User: What is the target?

Model: It is a WYL domain-containing protein from an unclassified Ruminococcus, possibly just one domain of it. The site spans several strands, adjoining loops and the start of a helix.

User: Here are the sequences.

Target: MKNIKGGEVSSVKPPTDEKPQGFVVDVFPPERFEIVTFKIRRYLLDKMIEQLGNTVSSREDFDDPEYAIVRASCGINRQFYLWVMRYGDGLEIVSPKDIRKGFAEELKKVSDKYSDV

Starting minibinder: HLEREVTKEELKKYYQLMLEIFKENSPKSYKFLSREYEEFKDEGKNVLKNLVFDAYFELKIKGIKSENLGEFKEFIERIRRQ

Co-folded model of the target and the binder:
């Protein structure tokens, strides 16, 4: 996967021209594709564009230039949520709301394992 | 700048005007932005401002021409000052 410009150019798998699908984490098929809106720390922007591929668009956040709003077609599955977790609090799923909630539920499952601390 | 504070009703109005442009010019954008509107239309003013800016940005990146682009740009500049 890969796209545009970043510090490194790499493509793990050649894209096909027939049907743009969107960003898929790992080789497992997603349940569906959705256009996801992320709010990210600006320093992550080049990495996010590199990973999200040719469906990505980005702009400055309306309220805070230290953040960017990034949109991309993403395949939705548990691997997608794990990929989001890689970025810690630097990446937030804004919409759609069911995906935002799904991620919050995954976070809660992890957090519950540490509830005694 | 001594302009009136923008209202939620103005924000919804401009979003829906842009949706009508997408309806004729980009069915994929129309579908996505309609979903966003239904999810966020009852939120507070700052959320609606971001929604309007999202729709305007989508017009720009798709290269969609409209007689109203100047009016939309002026509205965006107006809400950025508030």
């Amino acid at each position: 996967m890969k796209n545009i410009k970043g510090g490194e150019v790499s493509s793990v798998k050649p894209p096909t021209d027939e049907k743009p699908q969107g960003f898929v984490v790992d080789v497992f098929p997603p349940e569906r594709f959705e256009i996801v809106t992320f709010k990210i720390r600006r320093y992550l922007l080049d990495k996010m564009i590199e990973q999200l591929g040719n469906t990505v668009s980005s702009r400055e956040d309306f309220d805070d230039p230290e953040y960017a709003i990034v949109r991309a077609s993403c395949g939705i599955n548990r691997q997608f949520y794990l990929w989001v977790m890689r970025y810690g609090d630097g990446l937030e799923i804004v919409s759609p709301k069911d995906i935002r909630k799904g991620f919050a539920e995954e976070l809660k499952k992890v957090s519950d394992k540490y509830s005694d601390v | 700048h001594l302009e009136r504070e923008v209202t939620k009703e103005e924000l919804k109005k401009y979003y829906q005007l842009m949706l009508e442009i997408f309806k004729e010019n980009s069915p994929k954008s129309y579908k996505f932005l309609s979903r966003e509107y239904e999810e966020f239309k009852d939120e507070g003013k700052n959320v609606l401002k971001n929604l309007v800016f999202d729709a305007y940005f989508e017009l720009k990146i798709k290269g969609i021409k409209s007689e109203n682009l100047g009016e939309f740009k002026e509205f965006i500049e107006r809400i950025r000052r508030q």

How are substitutions in the binder judged?

Model: Each variant is compared with the reference, the best design so far. All structures and outcomes here are computed predictions, and none comes from an experiment. The first reference is the starting design, which has no reliable placement on the target.

User: What do F53->S, D54->Q and I61->S in helix 3 do together?

Model: The predicted effect is negative, so the starting design stays. Two hydrophobic side chains turn polar and a charge disappears, but with neither design docking convincingly, contacts cannot explain the difference.

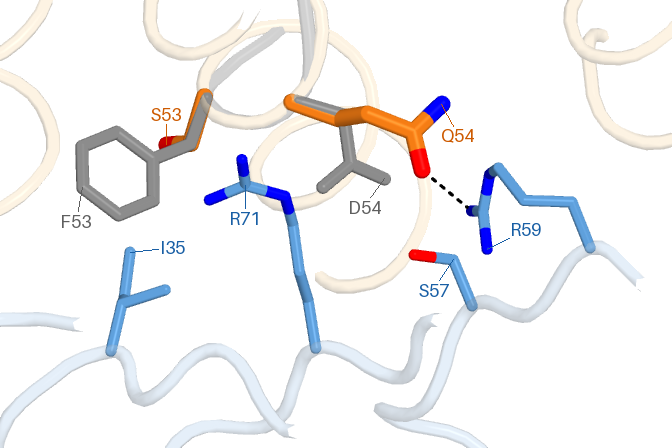
D54->Q and F53->S near target I35, S57, R59 and R71, with the old binder laid onto the new pose, old side chains gray, new ones orange and target residues blue. Each close-up shows one of several predicted models, with close polar atoms joined by dashes; the text goes by what most predictions agree on, which may be fewer bonds.

User: And F32->S in helix 2?

Model: It is expected to help, and this variant becomes the reference. A well-defined pose emerges, with binder S32 lying against target I35 and hydrogen bonding to target R71. A small hydroxyl-bearing side chain may suit this spot better than a bulky ring that cannot make that bond.

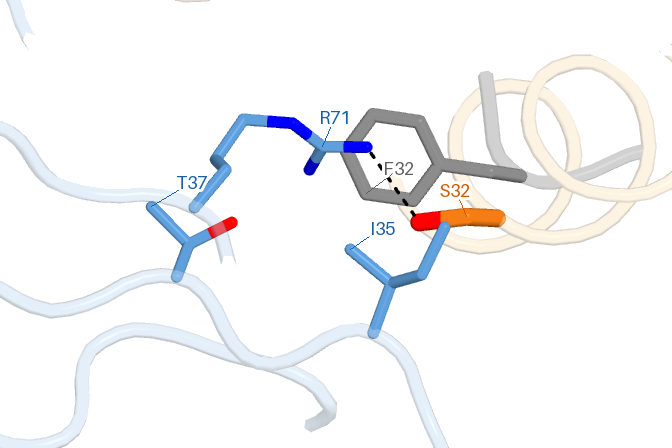
F32->S with target I35, T37 and R71.

User: What about F53->Q on its own?

Model: Predicted affinity falls, and the reference stands. Binder F53 rests on target R59 and F62, whereas the glutamine variant has no dependable pose. The target's aromatic ring and the aliphatic stretch of its arginine probably prefer a nonpolar neighbor.

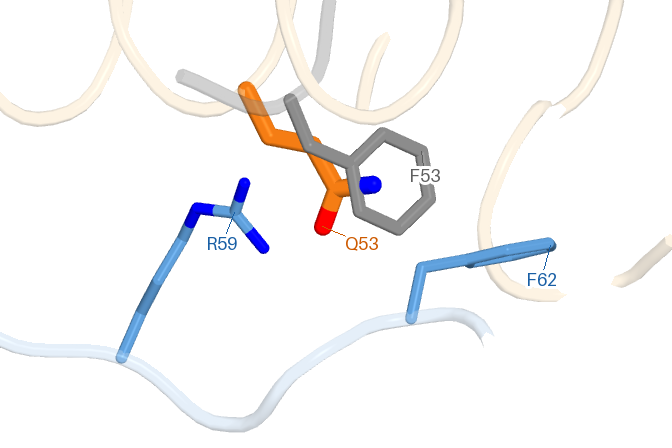
F53->Q with target R59 and F62.

User: How does the combination of S32->D, E39->D and F57->W fare?

Model: It is expected to be a much weaker binder and is dropped. In the reference, binder S32 bonds to target R71, binder E39 packs and hydrogen bonds in the target's P96–K97 region, and binder F57 leans on target S58 and R59. The variant cannot be placed reliably. Added charge, shorter reach or a larger ring could each be responsible.

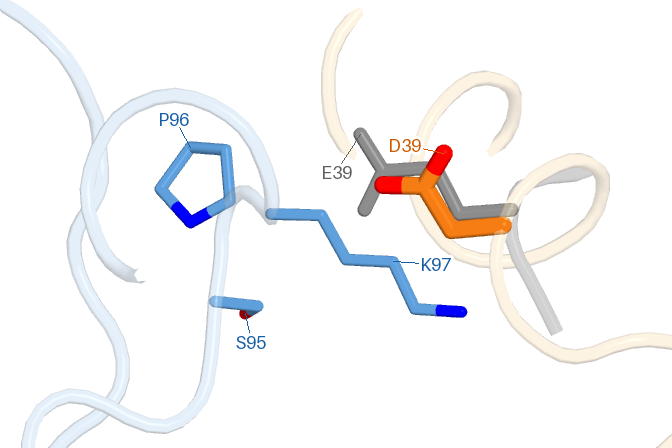
E39->D with target S95, P96 and K97.

User: What happens with I79->K in helix 4?

Model: This is inferior by the score, so it is not kept. Binder I79 touches target F62, and with lysine the pose becomes uncertain. Replacing a branched hydrophobic group with a charged one may disturb that contact or the binder's own helix packing.

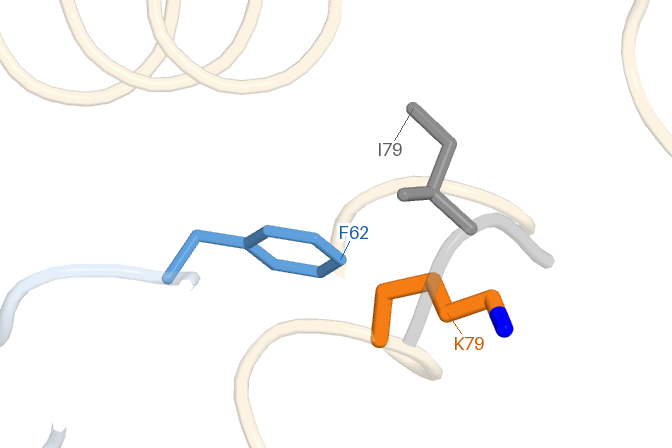
I79->K near target F62, with the variant laid onto the earlier design's pose.

User: And F53->L with R80->K?

Model: Predicted affinity rises, and both enter the reference. Binder L53 covers target R59 and F62 as phenylalanine does, suggesting that this position needs hydrophobicity more than a ring. Neither arginine nor lysine at binder position 80 holds a steady contact here, while binder N50 gains a hydrogen bond to target D61. The credit cannot be divided between the substitutions.

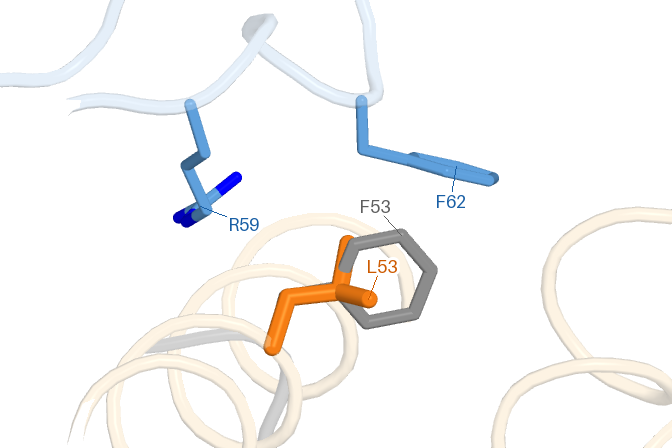
F53->L with target R59 and F62.

User: What is the result of R35->E with N50->D?

Model: The predicted effect is strongly negative, and the pair is discarded. In the reference, binder R35 sits on target P96 and forms a salt bridge with target D98, and binder N50 hydrogen bonds to target R59 and D61. No trustworthy pose survives. Each substitution would put an acid near a target aspartate, so repulsion is plausible at either place.

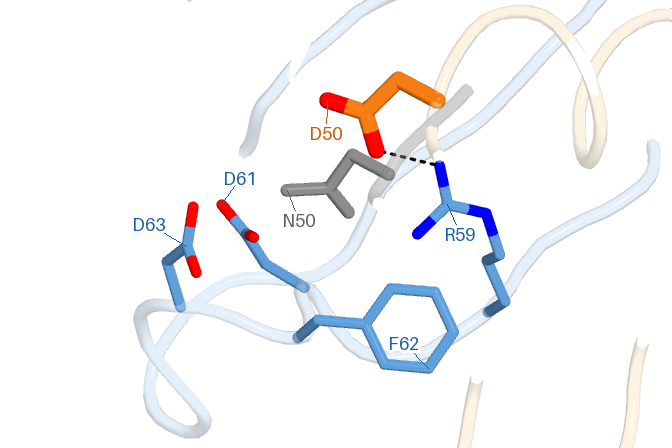
N50->D with target R59, D61, F62 and D63.

User: How about N50->Q with E58->R?

Model: They are expected to hurt badly, leaving the reference as it is. The binder loses its defined placement. Glutamine lengthens the amide that bonds to target R59 and D61, while arginine reverses the charge of binder E58, a salt-bridge partner of target R71. Either might be disruptive.

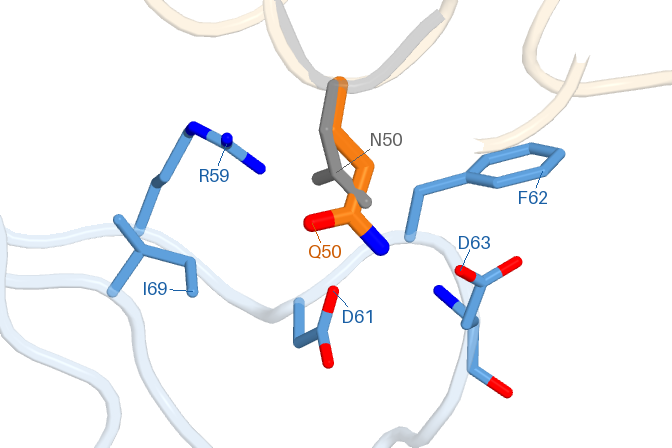
N50->Q near target R59, D61, F62, D63 and I69, with the variant laid onto the earlier design's pose.

User: What does E58->K do alone?

Model: Predicted affinity falls sharply, so glutamate stays. The salt bridge to target R71 is no longer possible, and the docking becomes unreliable. This single substitution suggests that a positive charge facing that arginine is costly in itself.

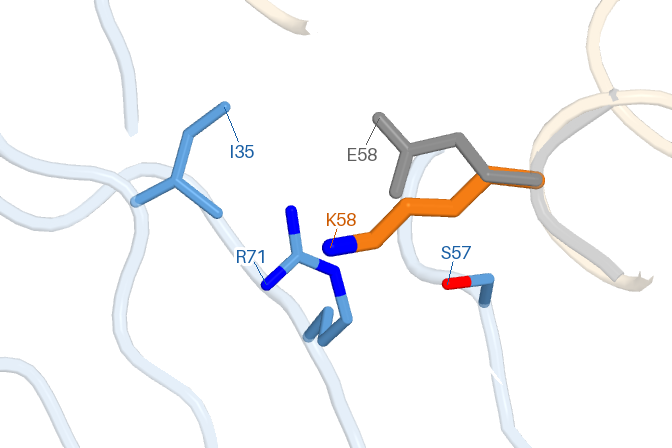
E58->K near target I35, S57 and R71, with the variant laid onto the earlier design's pose.

User: And N50->H alone?

Model: It is far inferior by the score and is set aside. Binder N50 bonds to target R59 through both backbone and side chain, and also reaches target D61. Histidine yields no clear pose. Although it can hydrogen bond, its ring may fit poorly where the compact amide sits.

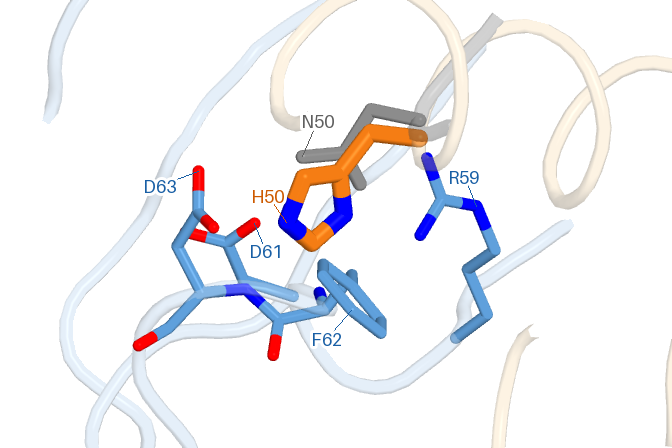
N50->H near target R59, D61, F62 and D63, with the variant laid onto the earlier design's pose.

User: What comes of E39->G?

Model: The variant is expected to be a weaker binder, so E39 is retained. That glutamate lies along target P96 and K97 and hydrogen bonds with K97, including its backbone. With glycine the placement is in doubt, probably because it removes the packing surface and may loosen helix 2.

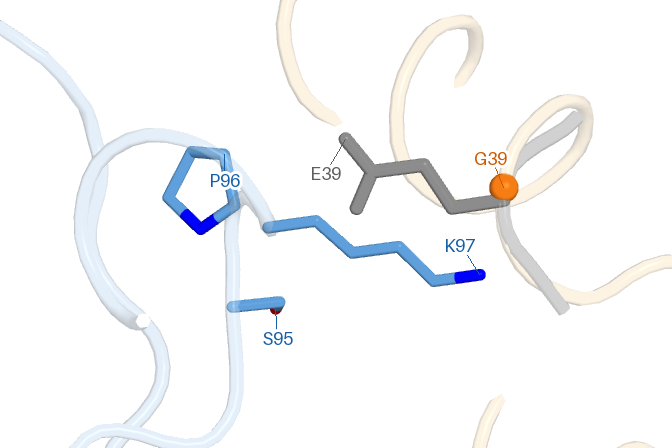
E39->G with target S95, P96 and K97.

User: And E36->N, in the same helix?

Model: The predicted effect is strongly positive, making this the new reference. Binder E36 hydrogen bonds to target T37 and S95, packs on S95 and pairs with target R71. N36 keeps only the hydrogen bond to S95. Elsewhere, binder E43 gains a salt bridge to target K97, while binder E39 leaves target P96 and binder N50 loses its bond to target D61.

These contacts do not readily explain so large a gain. A shorter, neutral side chain may be easier to bury here.

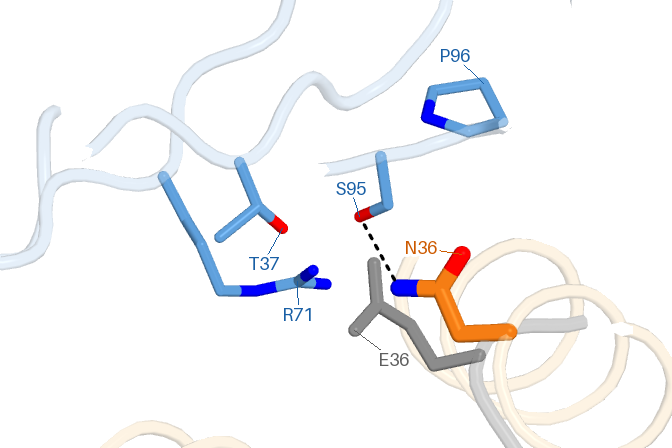
E36->N with target T37, R71, S95 and P96.

User: What about N50->R together with E58->R?

Model: Predicted affinity drops steeply, and neither is adopted. The reference has binder N50 bonded to target R59 and binder E58 paired with target R71, but the variant has no settled pose. Both new arginines would face target arginines. Repulsion fits the E58->K result, though the share due to position 50 is unknown.

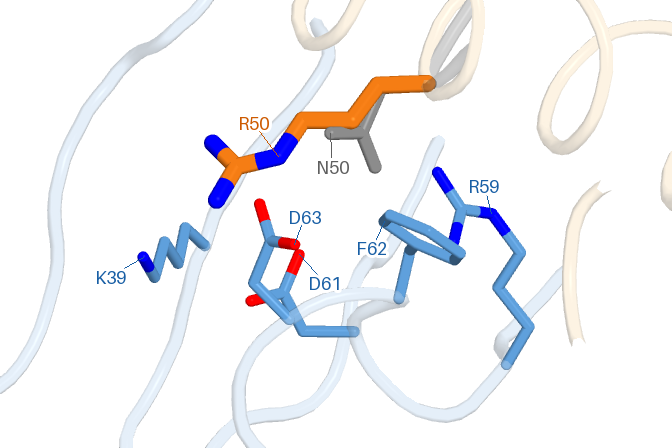
N50->R near target K39, R59, D61, F62 and D63, with the variant laid onto the earlier design's pose.

User: How does N46->K in helix 3 compare?

Model: It is superior by the score and is carried forward. Binder N46 only grazes target F62 and D63, whereas K46 lies against D63. A longer, positive side chain plausibly suits this acidic loop, although no salt bridge appears. Target F62 also gains contact with binder F57 and loses it with binder I79.

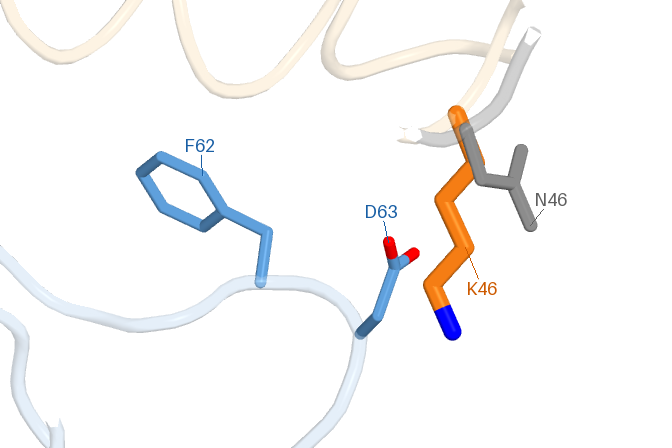
N46->K with target F62 and D63.

User: What do L33->I, E39->R and F57->Y give?

Model: The set is expected to hurt considerably, and the reference holds. The binder adopts a different pose. Its L33 contact with target R71 and its E39 contacts with target K97 vanish, and neither replacement finds a steady partner. Binder position 57 moves from target R59 and F62 to T37, I69 and V94. Arginine near target K97 could be unfavorable, but no substitution is isolated.

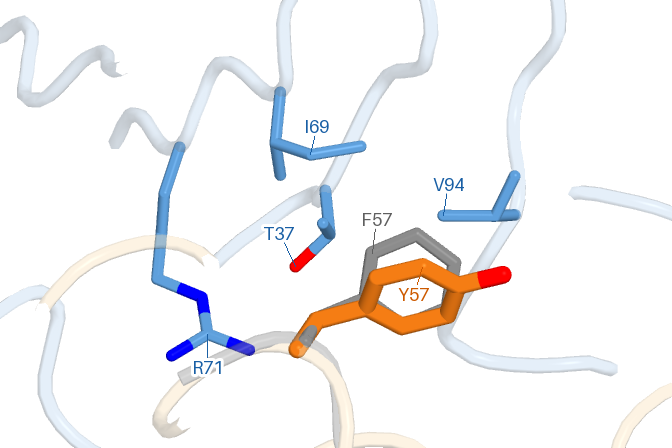
F57->Y with target T37, I69, R71 and V94, with the old binder laid onto the new pose.

User: And F40->Y, F57->R and K80->A?

Model: This is expected to be a far weaker binder, so it goes no further. In the reference, binder F40 rests on target S95 and K97, binder F57 on target R59 and F62, and binder K80 now on F62 too. The variant lacks a credible pose. An added hydroxyl, a positive charge beside target R59 and a shortened side chain are all possible causes.

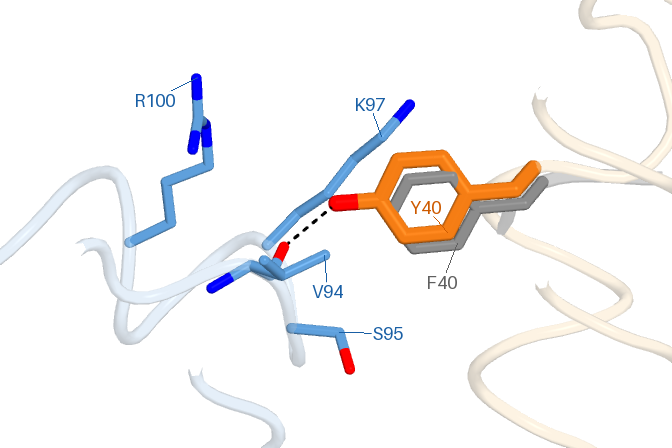
F40->Y with target V94, S95, K97 and R100.

User: What does K80->E do?

Model: Its predicted effect is negative, and lysine remains. Binder K80 lies against target F62, but glutamate makes no lasting contact, and binder F57 loses F62 as well. Lysine's long chain and positive tip may suit an aromatic ring flanked by aspartates better than an acid does.

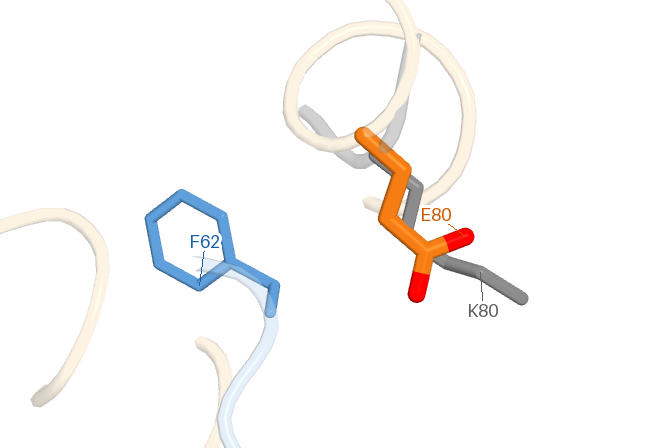
K80->E with target F62.

User: And K80->H?

Model: Predicted affinity falls, so the reference is unchanged. Histidine touches target F62 just as lysine does, so the contacts do not explain the decline. Lysine's flexibility or fuller positive charge may matter.

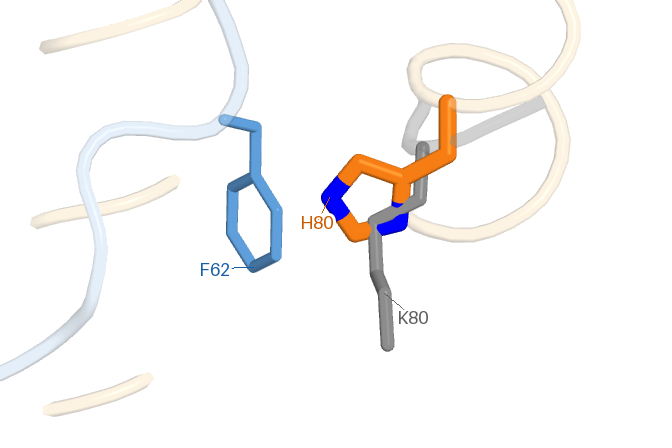
K80->H with target F62.

User: What about F57->Y, I61->N and K62->H together?

Model: They are expected to help, and all three join the reference. Binder Y57 keeps the packing on target R59 and F62. Where binder I61 only touches target S57, N61 lies against V56 and S57 and hydrogen bonds to the V56 backbone. Binder H62 brushes target V56, while K62 has no steady partner. Binder E58 also settles against target V56 and S57.

An amide meeting a strand's backbone is a plausible source of the gain, but it is not tested alone. F57->Y also appears in an unfavorable combination, so its own effect is unresolved.

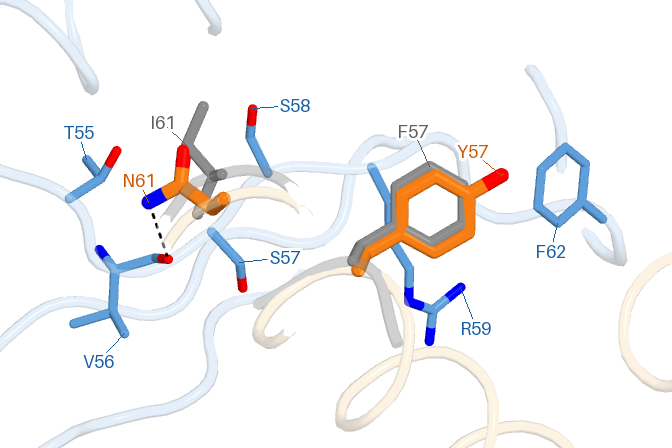
I61->N and F57->Y with target T55, V56, S57, S58, R59 and F62.

User: Which design is best overall?

Model: That last variant, which carries F32->S, E36->N, N46->K, F53->L, F57->Y, I61->N, K62->H and R80->K. It is expected to be a much stronger binder than the start, and its modelled interface is well defined.

Final sequence: HLEREVTKEELKKYYQLMLEIFKENSPKSYKSLSRNYEEFKDEGKKVLKNLVLDAYYELKNHGIKSENLGEFKEFIERIKRQ

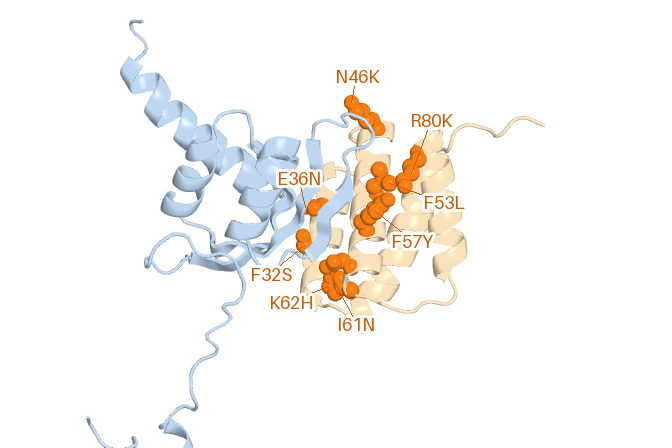
The whole final complex, with the target pale blue, the binder pale orange and side chains that differ from the start as orange spheres.

User: What does this target want from a binder?

Model: Along binder helix 2, the predictions favor a small polar S32 beside target I35 and R71, and a neutral N36 bonding to target S95. Binder E39 lies along target K97, which also meets binder F40 and E43. Binder L33 packs on target R71 and binder R35 pairs with target D98, though neither is varied alone.

Along helix 3, they favor acids facing the target's arginines: binder E58 pairs with R71 and, with less direct evidence, binder D54 with R59. Hydrophobic L53 and aromatic Y57 of the binder cover target R59 and F62, with K80 from helix 4 also on F62. Binder K46 meets target D63, and binder N61 the backbone of target V56. Asparagine is preferred at binder position 50, even though only its backbone bond to target R59 remains in the final model.

In the binder, the predictions argue against a positive charge at 58, a bulky ring at 32, a polar residue at 53, histidine at 50, glycine at 39, lysine at 79, and glutamate or histidine at 80. They also favor fit over sheer contact, since binder position 36 does much better after giving up a salt bridge.